# Nanobody mutants against phosphopantetheine adenylyltransferase

The target is phosphopantetheine adenylyltransferase from Actinomycetes.

Target sequence: MRRAVCPGSFDPLHNGHVEVIARASNLFDEIIVAVSTNYAKSHRFDADTRIEMIRETVSSLQGISVVPMGDGLLAEFCRKAGANAIIKGLRNTTDLNYEMPMAAMNRHLTGVETVFLPTDGRYAHLSSSLIKEVSQLGGDVSEFVPRAVMRRLAESTGA

Starting nanobody (VHH), numbered sequentially along the chain: QLQLQESGPGLVKPSETLSLTCTVSGGSVDDERSRWSWIRQPPGKGLEWIGHIIGAEFINENPSLKNRVTISVDTSKNQFSLKLSSVTAADTAVYYCARTRGRRGYFDSRGQGTLVTVSS

Predicted structure:
């Protein structure tokens, strides 16, 4: 049995994230989506809301658990969760330059490996920051986010 | 051999909390590789996943039930438990605890099931 962790803030979840999670679910028997609860960062949505949006979105996919992740080491989270690998999407070479040292450090700490999935070109321009900014300015982001996210954005809670 | 046994009341009044306990023998509830699940089957319907816990720590819940479900572990008794709040007649079902594995959540071990009836 092979289990992997997809970590992130997911603030909010967007279709680039969903695509990576779905592809990971076809490569591993079980996927844990680990949602950062780091209070030092300014989040648009609280952790419970972010977890809700992901759980609703991935409910039709098999073998996926969505759980909170605290401020500790990702490598240690993976060890406690019995996970063999970390899954990261890569949009470009800037992502790669950032993620390679992190992958090497996580392997050093606990032996956990990192698997990179190249992002589908349709979503390479997406980021949660861009989604939030465009939505706050009245732009229509419905093509780029799941329905559960669009519903929460439409509730005008960003004010 | 791994064995699971459900225990708890078979009759619950509407608006109250359904409470069940699963006793595990031949394995450990805090094994980080194991996924301990609660599942139910309403009369004449298919199986419905309620939630699970991984390694006695990481809880995942059916989003359609999320505000009503509490799953907990007592490692000293090697048990895991379900509480389902604010029950209605729709919650009448056979409830199972299980160890589940893989993409499809196949049961490699399951309890015999216990019928819980919600009736006024």
């Amino acid at each position: 049995m092979r289990r992997a962790v997809c970590p992130g803030s997911f603030d909010p979840l967007h279709n680039g994230h969903v695509e990576v999670i779905a592809r990971a679910s076809n490569l591993f028997d079980e996927i844990i989506v680990a949602v950062s609860t780091n209070y030092a960062k300014s989040h648009r949505f609280d952790a419970d809301t972010r977890i809700e949006m992901i759980r609703e979105t991935v409910s039709s996919l098999q073998g996926i658990s969505v759980v909170p992740m605290g401020d500790g080491l990702l490598a240690e989270f993976c060890r406690k969760a019995g996970a063999n690998a970390i899954i990261k999407g890569l949009r470009n070479t800037t992502d790669l330059n950032y993620e390679m040292p992190m992958a090497a450090m996580n392997r050093h700490l606990t032996g956990v490996e990192t698997v990179f999935l190249p992002t589908d070109g349709r979503y390479a321009h997406l980021s949660s920051s861009l989604i939030k900014e465009v939505s706050q300015l009245g732009g229509d982001v419905s093509e780029f986010v799941p329905r559960a996210v669009m519903r929460r954005l439409a509730e005008s809670t960003g004010a | 051999q791994l064995q699971l046994q459900e225990s708890g009341p078979g009759l619950v009044k509407p608006s109250e909390t359904l409470s069940l306990t699963c006793t595990v023998s031949g394995g450990s509830v805090d094994d980080e590789r194991s996924r301990w699940s609660w599942i139910r089957q309403p009369p004449g319907k298919g199986l419905e996943w309620i939630g699970h816990i991984i390694g006695a720590e990481f809880i995942n819940e059916n989003p359609s039930l999320k505000n009503r479900v509490t799953i907990s572990v007592d490692t000293s008794k090697n048990q895991f438990s379900l509480k389902l709040s604010s029950v209605t007649a729709a919650d009448t079902a056979v409830y199972y605890c299980a160890r589940t594995r893989g993409r499809r959540g196949y049961f490699d071990s399951r309890g015999q099931g216990t019928l819980v009836t919600v009736s006024s």

All structures and binding outcomes here are computed predictions, not measurements.

## 1. What does p.Glu32His do in CDR1?

It is predicted to improve binding. The binder's Glu32 lies against target Gly82 and hydrogen-bonds through its backbone to target Arg3, whereas His32 rests against target Lys80. A compact ring may suit this helix end better than a flexible acid. This mutant becomes the best design so far.

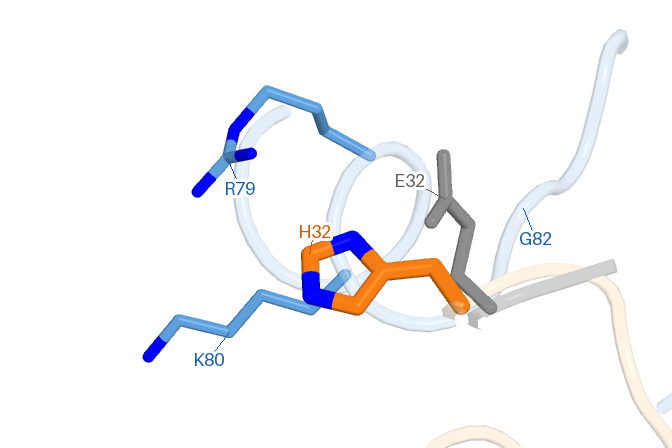
The p.Glu32His site, with the old side chain in gray, the new one in orange, and target Arg79, Lys80 and Gly82 in blue. The close-ups each come from a single predicted structure, whose polar contacts are dashed; the description keeps to bonds found in a majority of the models.

## 2. How does p.Arg103His fare in CDR3?

It brings a large predicted loss. The binder's Arg103 hydrogen-bonds to target Asn26 and the backbone of Ser25, pairs backbone to backbone with target Asp29 and Gly63, and lies against Asp29 and Gln62. The mutant cannot be placed reliably on the target. Histidine may lack the reach and flexibility to fit along these loops, and Arg103 stays.

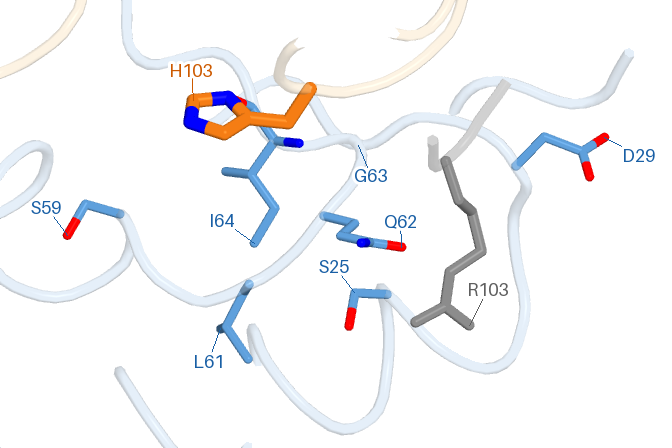
The p.Arg103His mutant laid onto the earlier design's pose, near target Ser25, Asp29, Gln62 and Gly63.

## 3. What happens with p.Gly102Arg?

This mutation is expected to hurt badly. Gly102, in the binder's CDR3, makes a backbone hydrogen bond to target Glu30, and with arginine no dependable bound arrangement emerges. Glycine takes little room and allows unusual backbone angles, either of which may matter here. Glycine is kept.

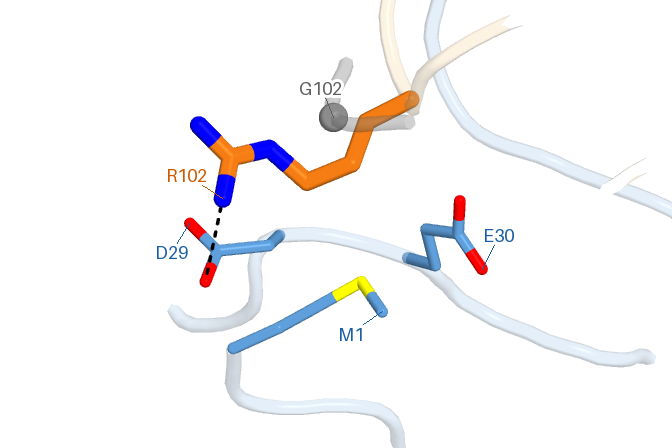
The p.Gly102Arg site beside target Met1, Asp29 and Glu30.

## 4. What is the effect of p.Ile59Arg in CDR2?

It is predicted to be severely damaging. The binder's Ile59 hydrogen-bonds through its backbone to target Arg55, while the mutant's position on the target is uncertain. Arginine could in principle make the same bond, so the contacts do not explain the loss. Ile59 remains.

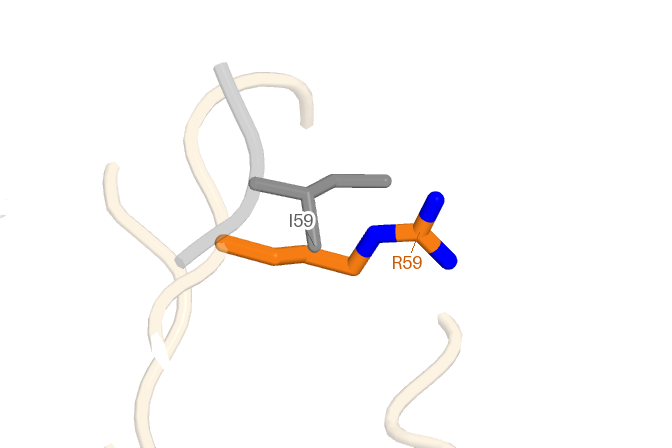
The p.Ile59Arg site, with no target residue close enough to be drawn.

## 5. What does p.Arg103Gly do to binding?

It is predicted to impair binding, though less than histidine does. The binder's Arg103 has hydrogen bonds to target Ser25, Asn26, Asp29 and Gly63, but Gly103 only grazes Asp29, Gln62 and Gly63. Glycine probably gives up useful contacts without adding a ring that must be accommodated. The best design so far keeps arginine.

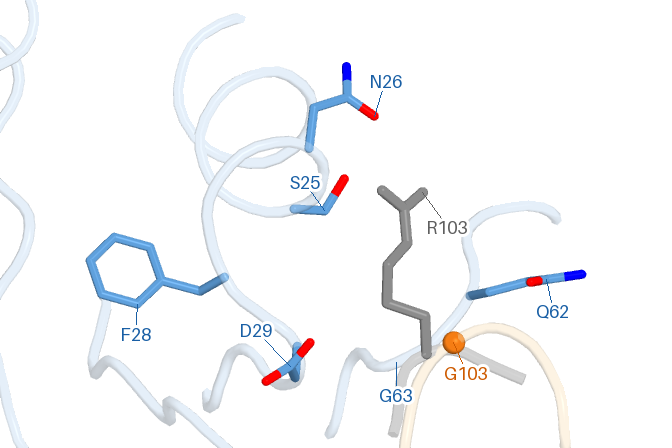
The p.Arg103Gly site among target Ser25, Asn26, Asp29, Gln62 and Gly63.

## 6. How does CDR2 respond to p.Asn60Trp?

The result is a large predicted loss. The binder's Asn60 sits against Ser65 on a target strand, hydrogen-bonding to target Arg55 and the backbones of Ile64 and Val66. Tryptophan yields no trustworthy model of the complex. Its double ring is probably too bulky here, and it has no side-chain oxygen to accept a hydrogen bond. The mutation is dropped.

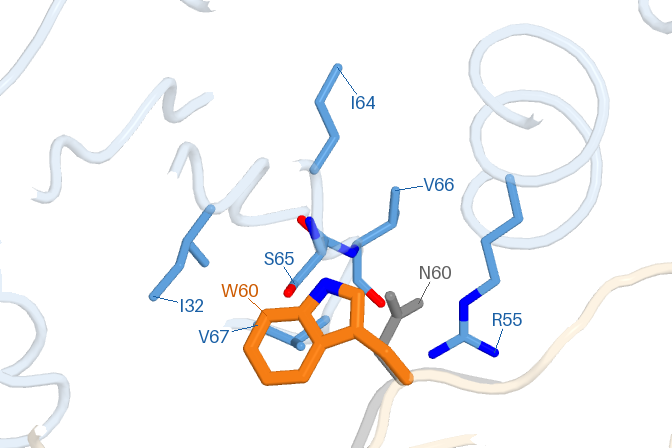
The p.Asn60Trp mutant superimposed on the earlier design's pose, near target Arg55, Ile64, Ser65 and Val66.

## 7. What follows from p.His32Tyr?

Binding is predicted to be greatly impaired. The binder's His32 leans on target Lys80, whereas the tyrosine mutant has no clear placement. Both residues are aromatic, so a ring alone is not enough, and tyrosine's greater length may be the obstacle. His32 is retained.

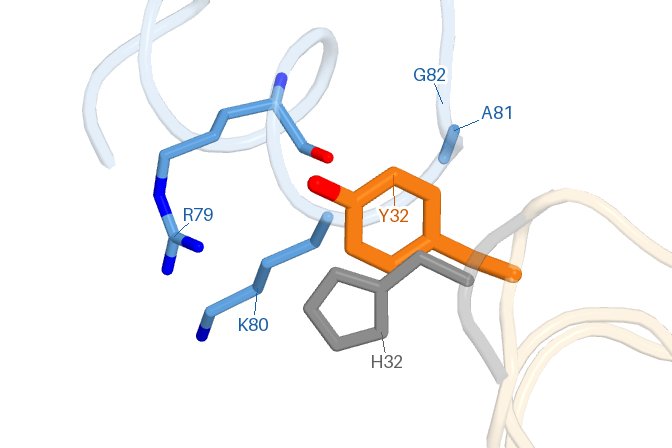
The p.His32Tyr mutant laid onto the earlier design's pose, beside target Arg79, Lys80, Ala81 and Gly82.

## 8. How does p.Asn60Asp fare?

It brings a large predicted gain. Where the binder's Asn60 has a hydrogen bond to target Arg55, Asp60 forms a salt bridge. It keeps the contact with target Ser65 and the bond to the Val66 backbone, and now also nestles against Val66, but gives up the bond to the Ile64 backbone. Aspartate is nearly the same size as asparagine, so the likely benefit is a complementary charge in a shape that already fits.

Other contacts shift too. The binder's Arg104 picks up a hydrogen bond to the backbone of target Ile64, its Arg103 loses the bonds to target Ser25 and Asn26, and its Lys66 no longer lies against target Glu52. This mutant, carrying His32 and Asp60, becomes the best design so far.

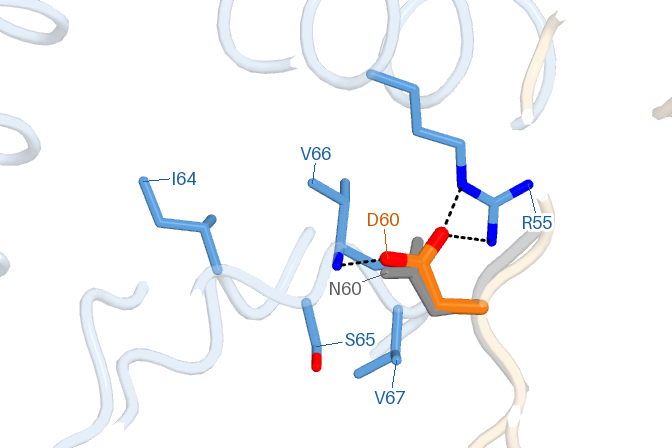
The p.Asn60Asp site with target Arg55, Ile64, Ser65, Val66 and Val67.

## 9. What does p.Gly102Tyr do in CDR3?

It is predicted to be highly damaging. The binder's Tyr102 touches target Gly63 but lacks glycine's backbone hydrogen bond to target Glu30. The binder's Arg33 also loses its bond to the backbone of target Gly82, and its Arg35 comes close to the like-charged target Arg3. Together with the arginine mutant, this suggests that a large side chain here disturbs the wider interface. Gly102 stays.

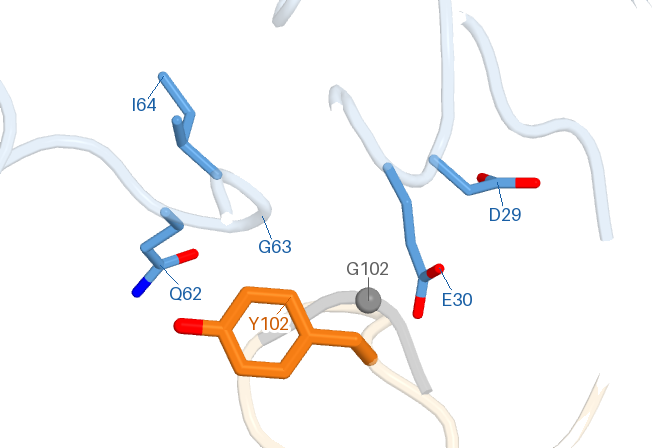
The p.Gly102Tyr site near target Asp29, Glu30, Gln62, Gly63 and Ile64.

## 10. What happens with p.Asp60Ser?

It is expected to hurt a great deal. The binder's Asp60 engages target Arg55, Ser65 and Val66, but with serine the complex cannot be modelled with confidence. Serine is uncharged and shorter than either aspartate or asparagine, so it may be unable to link the target's helix and strand. Asp60 is kept.

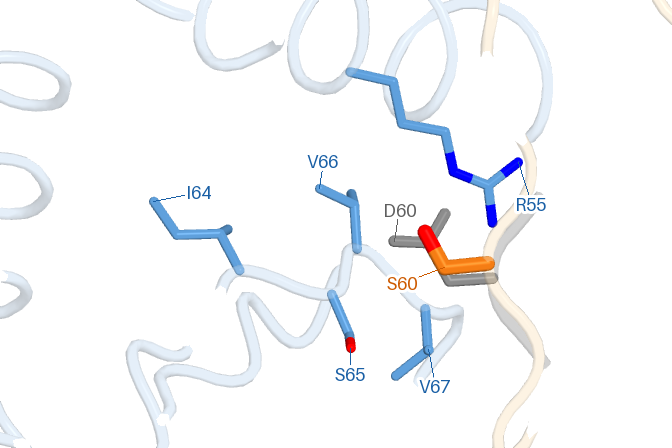
The p.Asp60Ser site facing target Arg55, Ile64, Ser65, Val66 and Val67.

## 11. What does p.Arg103Gly do with Asp60 in the binder?

It is now predicted to be tolerated, with binding about unchanged. In this design the binder's Arg103 merely rests against target Gln62, and Gly103 brushes target Gln62 and Gly63. Arginine's earlier hydrogen bonds are already gone, which probably explains why the same mutation costs less than before. With no gain on offer, Arg103 remains.

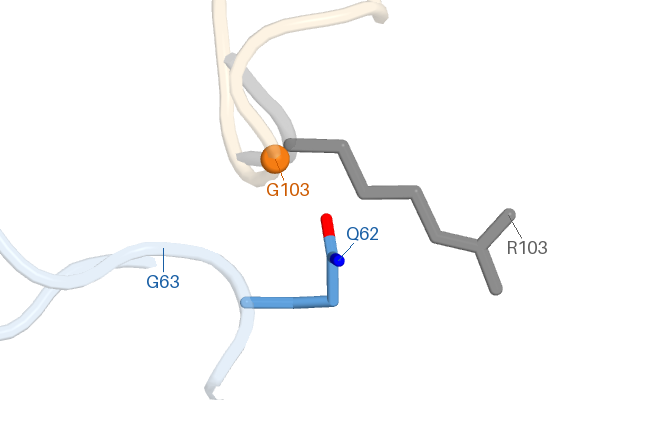
The p.Arg103Gly site next to target Gln62 and Gly63.

## 12. What is the effect of p.Gly105Leu in CDR3?

It is predicted to be advantageous. Neither Gly105 nor Leu105 of the binder makes lasting contact with the target, so the contacts do not explain the gain. Leucine might restrict the loop's motion or support it from within the nanobody, but that is conjecture. Leu105 joins His32 and Asp60 in the best design so far.

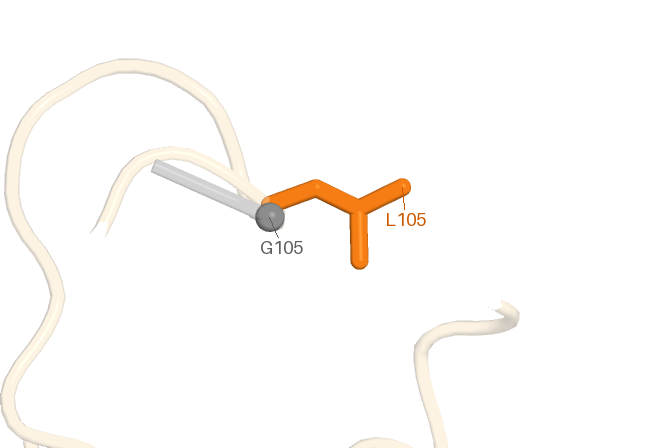
The p.Gly105Leu site, where no target residue is near enough to be shown.

## 13. How does CDR1 respond to p.Arg33Ser?

Predicted binding is essentially unchanged. The binder's Arg33 and Ser33 make the same backbone hydrogen bond to target Arg3, which suggests that the long side chain is dispensable in this design. Next door, the binder's His32 moves its hydrogen bond from the backbone of target Arg79 to that of Lys80. The mutation is not carried forward.

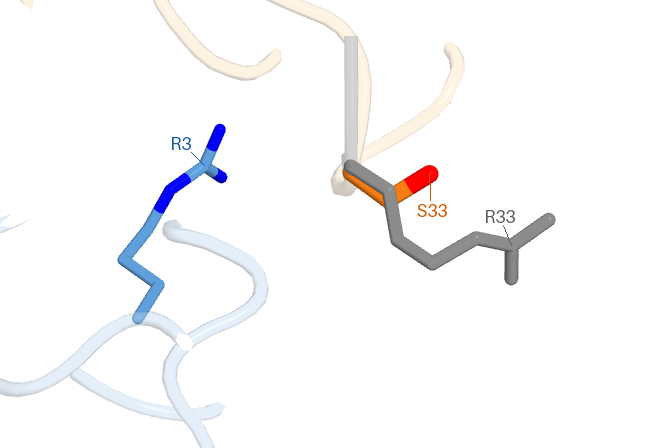
The p.Arg33Ser site beside target Arg3.

## 14. What follows from p.Arg104Tyr?

It is predicted to impair binding. Arg104, in the binder's CDR3, hydrogen-bonds to the backbone of target Ile64. Tyr104 also bonds there and adds close contact with Ile64, so the contacts do not account for the loss. Arginine's charge or flexibility may matter, and Arg104 stays.

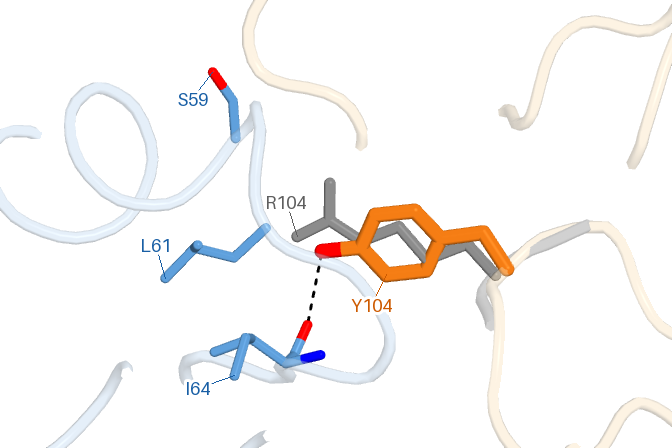
The p.Arg104Tyr site with target Ser59, Leu61 and Ile64.

## 15. How does p.His32Pro fare?

It is predicted to be tolerated, with no clear gain or loss. In this design the binder's His32 makes a backbone hydrogen bond to target Arg3, bonds to the backbone of target Arg79 and leans on Lys80. Pro32 keeps only the bond to Arg3. Histidine's side-chain contacts therefore seem replaceable, and compactness may be what sets these two residues apart from glutamate and tyrosine. His32 is retained.

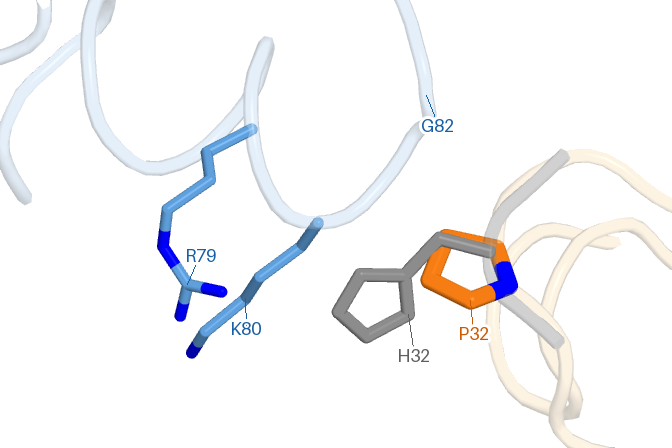
The p.His32Pro site near target Arg79, Lys80 and Gly82.

## Which design is best overall?

The best design carries p.Glu32His, p.Asn60Asp and p.Gly105Leu. It is predicted to bind far better than the starting nanobody, and its interface is modelled with confidence.

Final sequence: QLQLQESGPGLVKPSETLSLTCTVSGGSVDDHRSRWSWIRQPPGKGLEWIGHIIGAEFIDENPSLKNRVTISVDTSKNQFSLKLSSVTAADTAVYYCARTRGRRLYFDSRGQGTLVTVSS

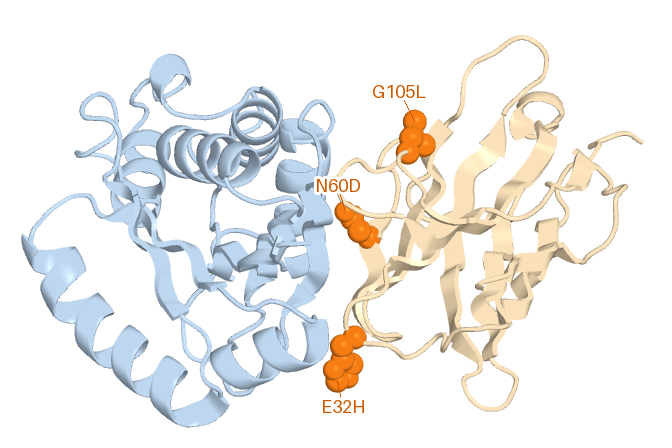
The whole final complex, with the target in pale blue, the binder in pale orange and the side chains that differ from the start as orange spheres.

## What does this target want from a binder?

Most clearly, the predictions favor aspartate at binder position 60, where a short acid can pair with target Arg55 and bond to the backbone of target Val66. Asparagine is a distant second. They also favor glycine at binder position 102, with its backbone bonded to target Glu30, arginine over tyrosine at 104, leucine over glycine at 105, and a compact residue such as histidine or proline at 32.

In the rest of the modelled interface, the binder's Ile54 and Phe58 cover a largely hydrophobic patch formed by target Ile32, Val67, Phe77, Lys80 and Ala81. Its Arg35 forms a salt bridge with target Glu30, its His52 hydrogen-bonds to target Ser65, and its framework Pro63 rests against target Arg55. These positions are not varied here, so their preferences are inferred from contacts alone.

With Asp60 present, the binder is predicted to tolerate serine at 33 or glycine at 103, although that glycine is expected to hurt where Arg103 still holds its hydrogen bonds. The predictions weigh most heavily against tyrosine at binder position 32, arginine in place of Ile59, tryptophan or serine at 60, large side chains at 102 and histidine at 103.